# Reviewing a nanobody against an archaeal ubiquitin-like protein

The starting design is a 126-residue nanobody (VHH) that sits against its target, an archaeal ubiquitin-like domain-containing protein, almost entirely through CDR3. All structures and binding outcomes here come from prediction, not experiment.

Target sequence: MANQVTVNLKTTKGDWETTFQKSTRVKDVILALKVRFRLPKDSKFTLYNQTLPEIDFEPDRALVNYNVKDGDILVLKEVI

Starting design: QVQLVESGGGLVQAGGSLRLSCAASGNILSPYDMGWYRQTPGSQRELVATIGGPRSPYAGNTNYVDSVKGRFTISGDNAKNTVYLQMSSLKPEDTAVYYCNLRELLPEFNIGFNYWGQGTQVTVSS

Numbering is sequential along each chain, not by an antibody scheme. Binder Gly112 and Asn114 form backbone hydrogen bonds with Thr19 and Glu17 on a target strand. Between them, binder Phe113 packs against the target's Trp16, Thr18, Leu33, Arg36 and Phe37. Along the target helix, binder Phe109 rests on Leu31 and Ala32, while binder Glu104 and Leu106 meet Arg36. Binder Ile111 lies on target Phe20, and binder Tyr115 and Trp116 hydrogen-bond to target Trp16 and Glu17, respectively.

Each variant is built from and compared with the parent sequence, the best design up to that point. All substitutions are in the binder.

## 1. Gly112→Tyr and Phe113→Tyr

The predicted effect of Gly112→Tyr with Phe113→Tyr is strongly negative, and the complex cannot be placed with confidence. Tyr112 adds a large ring where glycine pairs with target Thr19, while Tyr113 brings a hydroxyl into largely hydrophobic surroundings. Either could be responsible.

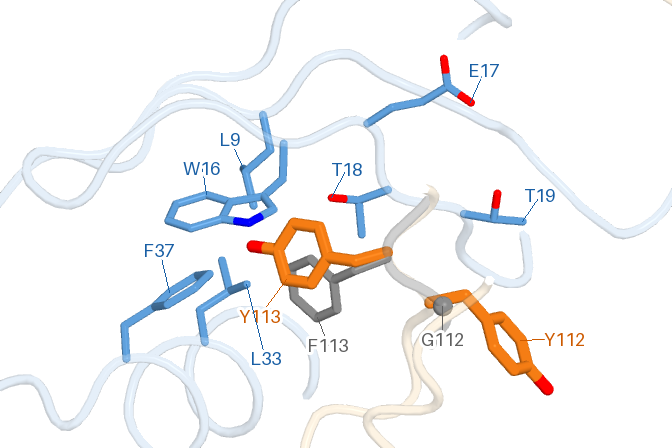
Gly112→Tyr and Phe113→Tyr overlaid on the parent pose near target Trp16, Thr19, Leu33 and Phe37, with old side chains gray, new ones orange and target residues blue. Throughout, dashed lines are the polar contacts of just the one model drawn; only those that persist from model to model count as bonds in the text.

## 2. Glu104→Tyr and Ile111→Leu

Pairing Glu104→Tyr with Ile111→Leu has a large negative predicted effect. No reliable pose emerges. Tyrosine cannot reproduce the glutamate's salt bridge with target Arg36, and leucine changes the branching of the side chain that lies on target Phe20. The lost charge is a plausible cause, though it is not isolated.

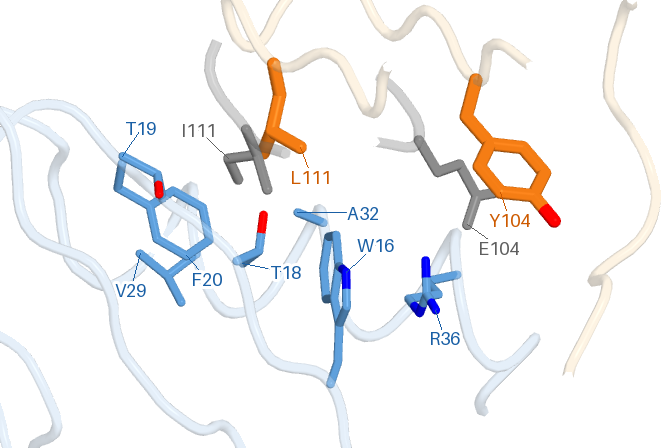
Glu104→Tyr and Ile111→Leu, with target Phe20, Val29 and Arg36.

## 3. Gly112→Ile and Asn114→Lys

For Gly112→Ile and Asn114→Lys, the predicted effect is sharply negative, leaving the binding mode uncertain. Both positions pair with the target strand, and Asn114 also hydrogen-bonds to target Glu17 and Thr19. Lysine might complement the glutamate's charge, but its length, or the bulk of isoleucine, may disturb this close fit.

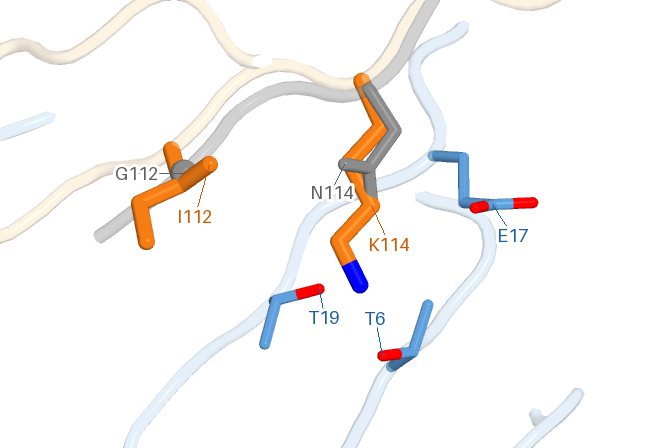
Gly112→Ile and Asn114→Lys overlaid on the parent pose beside target Thr6, Glu17 and Thr19.

## 4. Phe109→His and Phe113→Tyr

Combining Phe109→His and Phe113→Tyr gives a strongly negative predicted effect, with no trustworthy arrangement of the two chains. Both substitutions make a hydrophobic ring more polar, one against target Leu31 and Ala32, the other between the target's strand and helix. Covering polar groups without hydrogen-bond partners could explain the result.

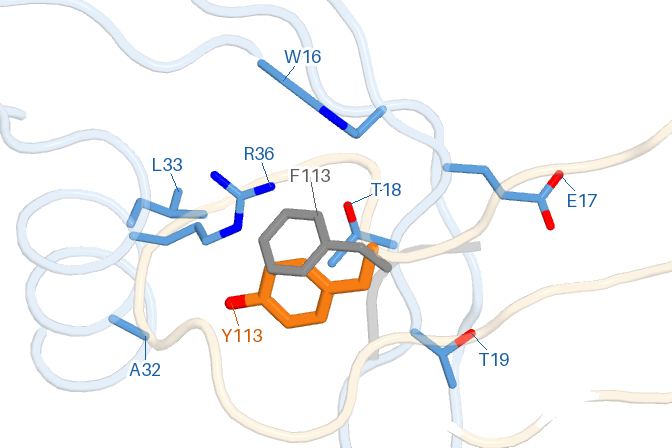
Phe113→Tyr overlaid on the parent pose among target Trp16, Thr18, Leu33 and Arg36.

## 5. Phe109→Val and Asn110→Ser

With Phe109→Val and Asn110→Ser, the predicted effect is heavily negative and the pose is unresolved. Asn110 only grazes target Thr19, Phe20 and Gln21, so suspicion falls more on valine, which may be too short to cover the helix as phenylalanine does.

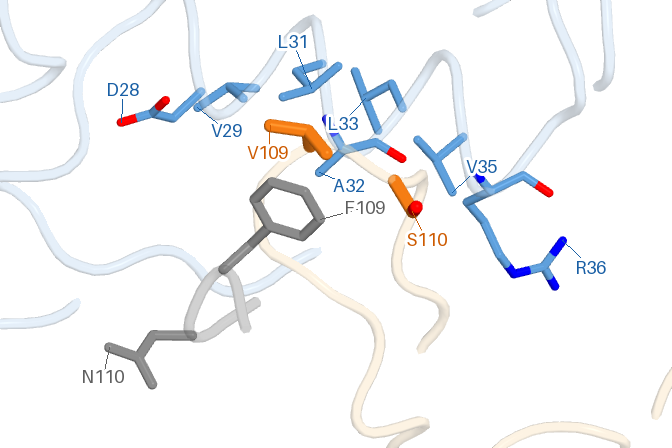
Phe109→Val and Asn110→Ser overlaid on the parent pose near target Asp28, Leu31 and Ala32.

## 6. Phe109→Met

Phe109→Met alone has a large negative predicted effect, and no dependable complex forms in the model. Methionine is hydrophobic but flexible, with no flat face. The patch at target Leu31 and Ala32 therefore seems to reward the shape of the phenyl ring as well as its nonpolar character.

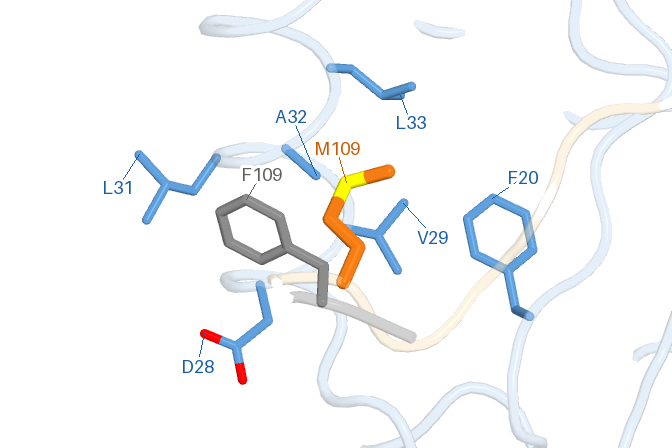
Phe109→Met overlaid on the parent pose beside target Asp28, Leu31 and Ala32.

## 7. Arg103→Gln

The predicted effect of Arg103→Gln is positive, and this variant becomes the parent sequence. Arginine brushes target Gln4 and Thr19, whereas glutamine brushes only Thr19. No new bond accounts for the gain, though removing a long, charged side chain with no clear partner may ease the edge of the interface.

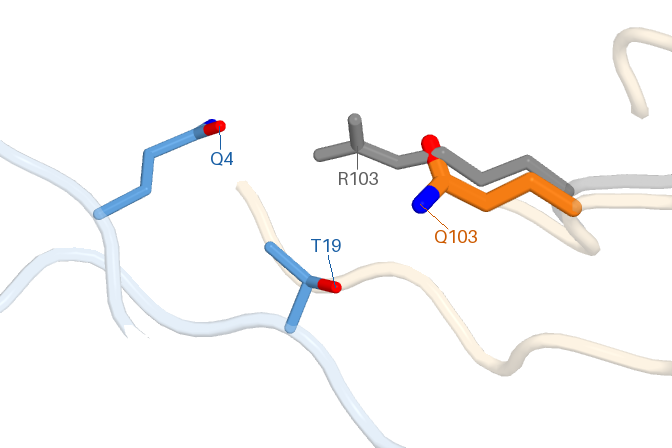
Arg103→Gln, with target Gln4 and Thr19.

## 8. Gly112→His and Asn114→Leu

Gly112→His together with Asn114→Leu has a strongly negative predicted effect. The binder's placement becomes uncertain. Leucine lacks the amide that lets asparagine hydrogen-bond to the target strand, and histidine puts a ring beside target Thr19. Lost polar contacts and crowding are both possible causes.

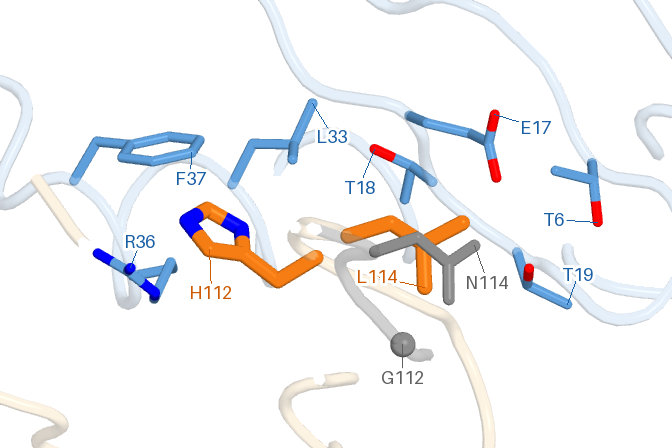
Gly112→His and Asn114→Leu overlaid on the parent pose near target Glu17, Thr18 and Thr19.

## 9. Pro57→Ile and Gly112→Pro

For Pro57→Ile with Gly112→Pro, the predicted effect is markedly negative, with no credible pose. Pro57, in CDR2, has no lasting contact with the target. Position 112 is the likelier culprit, because proline restricts the backbone and lacks the amide hydrogen that pairing with target Thr19 may require.

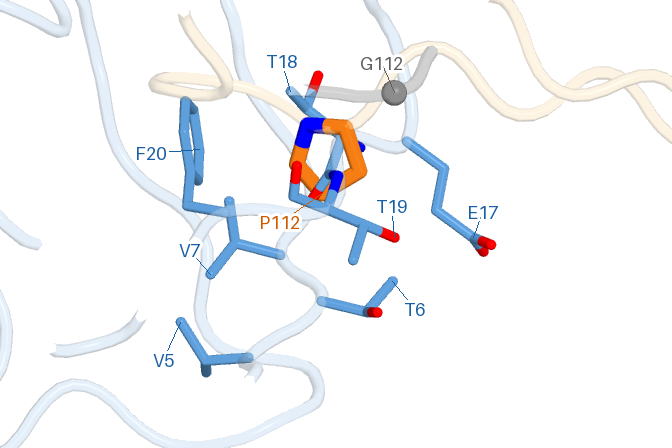
Gly112→Pro overlaid on the parent pose beside target Thr18, Thr19 and Phe20.

## 10. Asn110→Asp and Asn114→Asp

Introducing Asn110→Asp and Asn114→Asp has a large negative predicted effect and leaves the complex poorly defined. In the parent sequence, Asn110 now rests on target Gln21, while Asn114 lies against target Glu17. Aspartate preserves their size but adds negative charge, so repulsion from Glu17 is a reasonable inference.

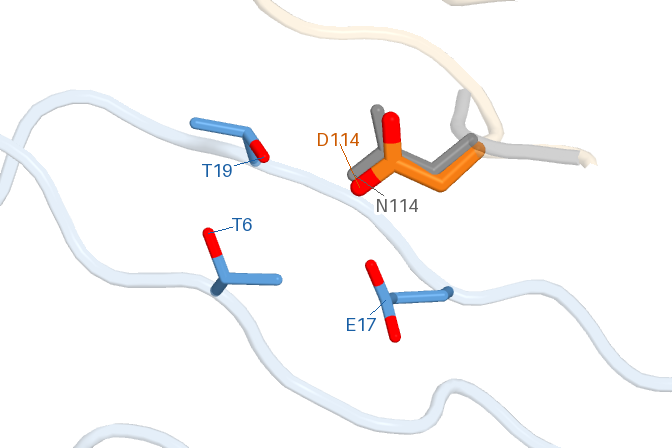
Asn114→Asp overlaid on the parent pose, with target Thr6, Glu17 and Thr19.

## 11. Phe109→Leu and Gly112→Ser

The predicted effect of Phe109→Leu and Gly112→Ser is negative. Serine keeps the backbone bond to target Thr19, while leucine retains target Ala32 but trades Leu31 for Asp28. Binder Glu104 and Ile111 gain packing on target Arg36 and Val29, respectively, but binder Phe113 loses target Trp16. Weaker seating of the two hydrophobic side chains at 109 and 113 may outweigh those additions.

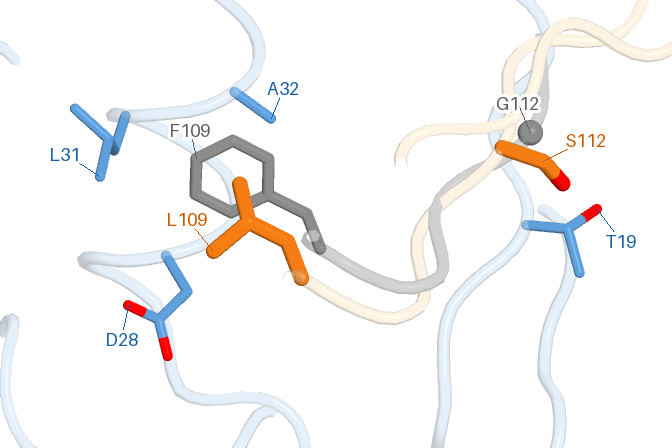
Phe109→Leu and Gly112→Ser, with target Thr19, Asp28, Leu31 and Ala32.

## 12. Tyr58→Asn and Gly112→Ser

Tyr58→Asn with Gly112→Ser has a positive predicted effect, and both enter the parent sequence. Neither residue at 58 makes steady contact with the target, and Ser112 keeps glycine's backbone bond to target Thr19. Serine may steady the loop without crowding it, but the contacts cannot assign credit. Its tolerance here points to Leu109 as the previous variant's liability.

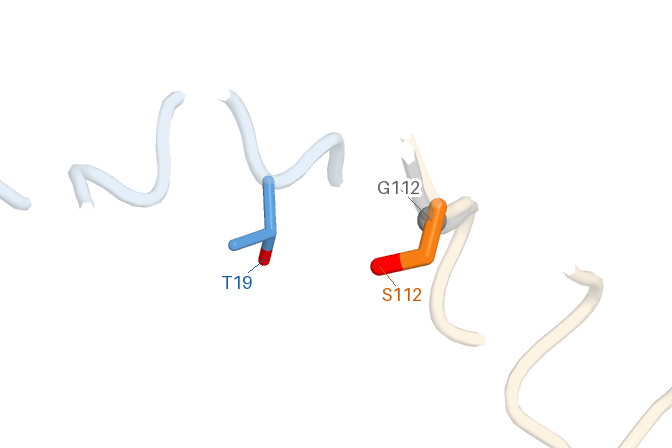
Gly112→Ser beside target Thr19.

## 13. Leu105→Tyr

For Leu105→Tyr, the predicted effect is essentially neutral, so the parent sequence stays. Although its neighbors Glu104 and Leu106 both engage target Arg36, neither leucine nor tyrosine at 105 settles against the target. The larger ring apparently has room but nothing to grip.

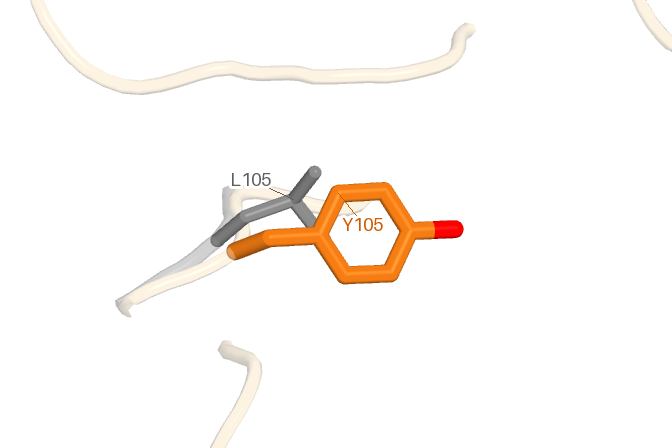
Leu105→Tyr, with no target residue close enough to draw.

## 14. Arg55→Asp and Leu105→Tyr

When Arg55→Asp accompanies Leu105→Tyr, the predicted effect is positive, and both are carried forward. Neither position contacts the target steadily, before or after. Instead, CDR1 reaches target Arg36, through a backbone hydrogen bond from binder Asn27 and packing by binder Leu29, while binder Tyr115 loses its packing on target Trp16. Since Tyr105 alone is neutral, the charge reversal at 55 probably contributes indirectly, perhaps in combination with it.

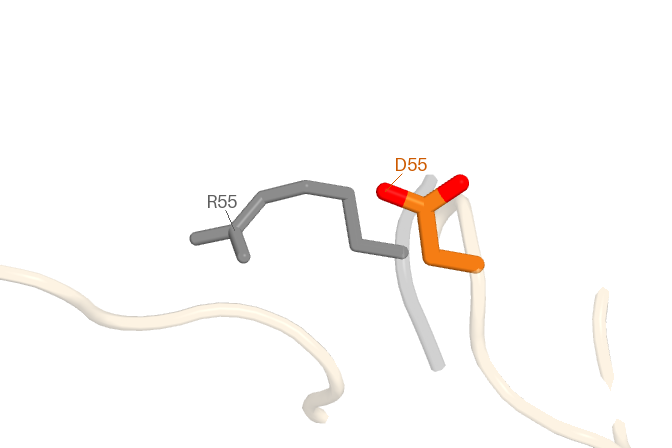
Arg55→Asp, with no target residue close enough to draw.

## 15. Asp55→Gly and Asn114→Lys

Asp55→Gly and Asn114→Lys together have a negative predicted effect. Lysine keeps the backbone bond and packing with target Glu17 and adds a salt bridge to it, but loses asparagine's hydrogen bond to target Thr19. Binder Tyr115 regains its packing on target Trp16, and position 55 still has no steady contact. The new ion pair evidently does not offset losing the Thr19 bond, the aspartate, or both.

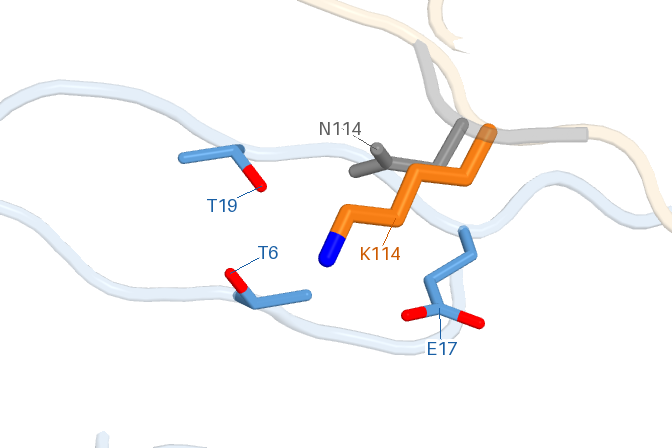
Asn114→Lys, with target Thr6, Glu17 and Thr19.

## 16. Leu29→Phe and Ser112→Pro

The predicted effect of Leu29→Phe plus Ser112→Pro is strongly negative, and no convincing pose remains. Phenylalanine enlarges the side chain resting on target Arg36, while proline alters the backbone paired with target Thr19. This variant cannot separate the two.

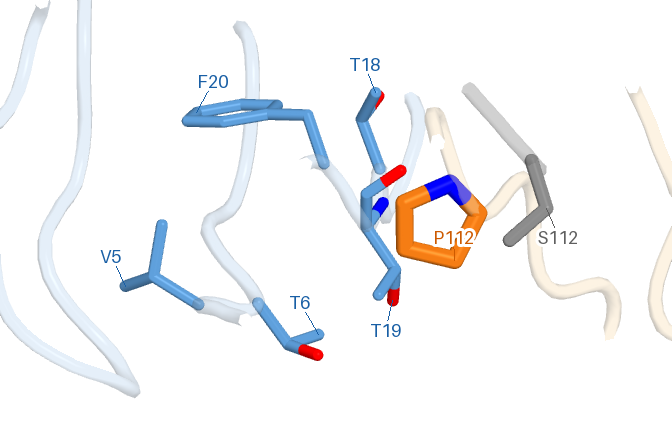
Ser112→Pro overlaid on the parent pose near target Thr18, Thr19 and Phe20.

## 17. Ser112→Pro

On its own, Ser112→Pro has a large negative predicted effect, again without a reliable pose. Proline is thus enough to explain the previous result, leaving Phe29 unjudged. Glycine and serine both offer a backbone amide hydrogen and room to adopt a strand shape, which pairing with target Thr19 likely needs.

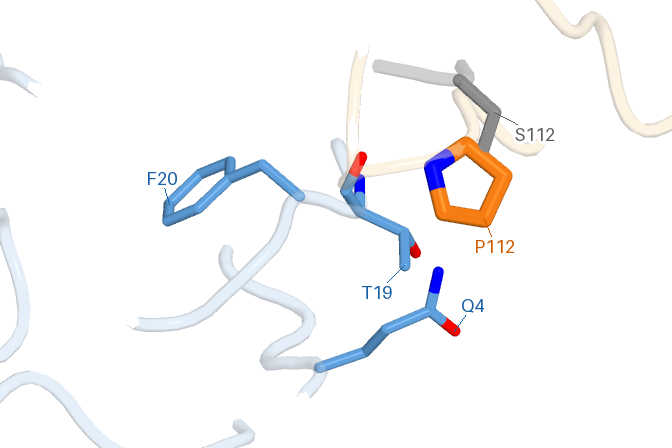
Ser112→Pro overlaid on the parent pose, with target Gln4, Thr19 and Phe20.

## 18. Glu104→Tyr and Leu106→Tyr

For Glu104→Tyr with Leu106→Tyr, the predicted effect is strongly negative. Tyr104 packs on target Arg36 and Phe37, but the salt bridge is gone. Tyr106 extends leucine's Arg36 contact to target Ala32 and Val35 and hydrogen-bonds to the Arg36 backbone.

The surrounding contacts shift too. Binder Pro31 replaces Asn27 as a backbone partner for target Arg36, binder Phe109 moves from target Ala32 to Asp28, and binder Phe113 exchanges target Arg36 for Ala32. The added rings appear to displace the established fit without making up for the lost charge pair.

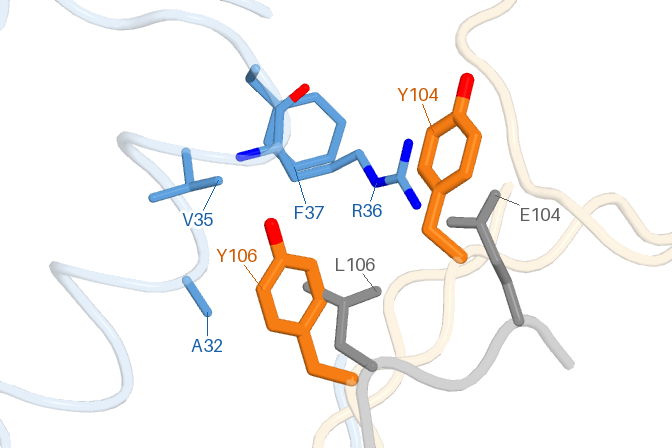
Glu104→Tyr and Leu106→Tyr, with target Ala32, Val35, Arg36 and Phe37.

## The resulting design

The best design is variant 14, which carries Arg55→Asp, Tyr58→Asn, Arg103→Gln, Leu105→Tyr and Gly112→Ser. It is predicted to be far better than the start, with moderate confidence in the modelled interface.

Final sequence: QVQLVESGGGLVQAGGSLRLSCAASGNILSPYDMGWYRQTPGSQRELVATIGGPDSPNAGNTNYVDSVKGRFTISGDNAKNTVYLQMSSLKPEDTAVYYCNLQEYLPEFNISFNYWGQGTQVTVSS

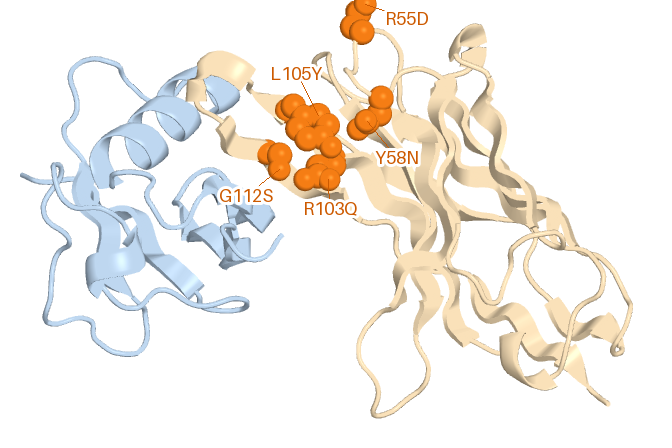
The whole final complex, with the target pale blue, the binder pale orange and side chains that differ from the start as orange spheres.

## What this target wants from a binder

The predictions favor a CDR3 that pairs with the target strand at Glu17 and Thr19, using a small residue such as serine at binder position 112 and a neutral, hydrogen-bonding asparagine at 114. They favor phenylalanine at 109 against target Leu31 and Ala32, and at 113 between strand and helix, with binder Ile111 covering target Phe20 and Val29. Target Arg36 is best met by an acidic residue at 104, supported by binder Leu106, Leu29 and Asn27.

The predictions disfavor proline at 112 and methionine at 109, each shown in isolation. Bulky residues at 112, other replacements at 109 or 114, and tyrosine at 104, 106 or 113 also appear only in poorer variants, though always with a second substitution. The modelled gains come from keeping the core side chains and making changes at the margins, outside the interface, or ones that preserve the backbone pairing.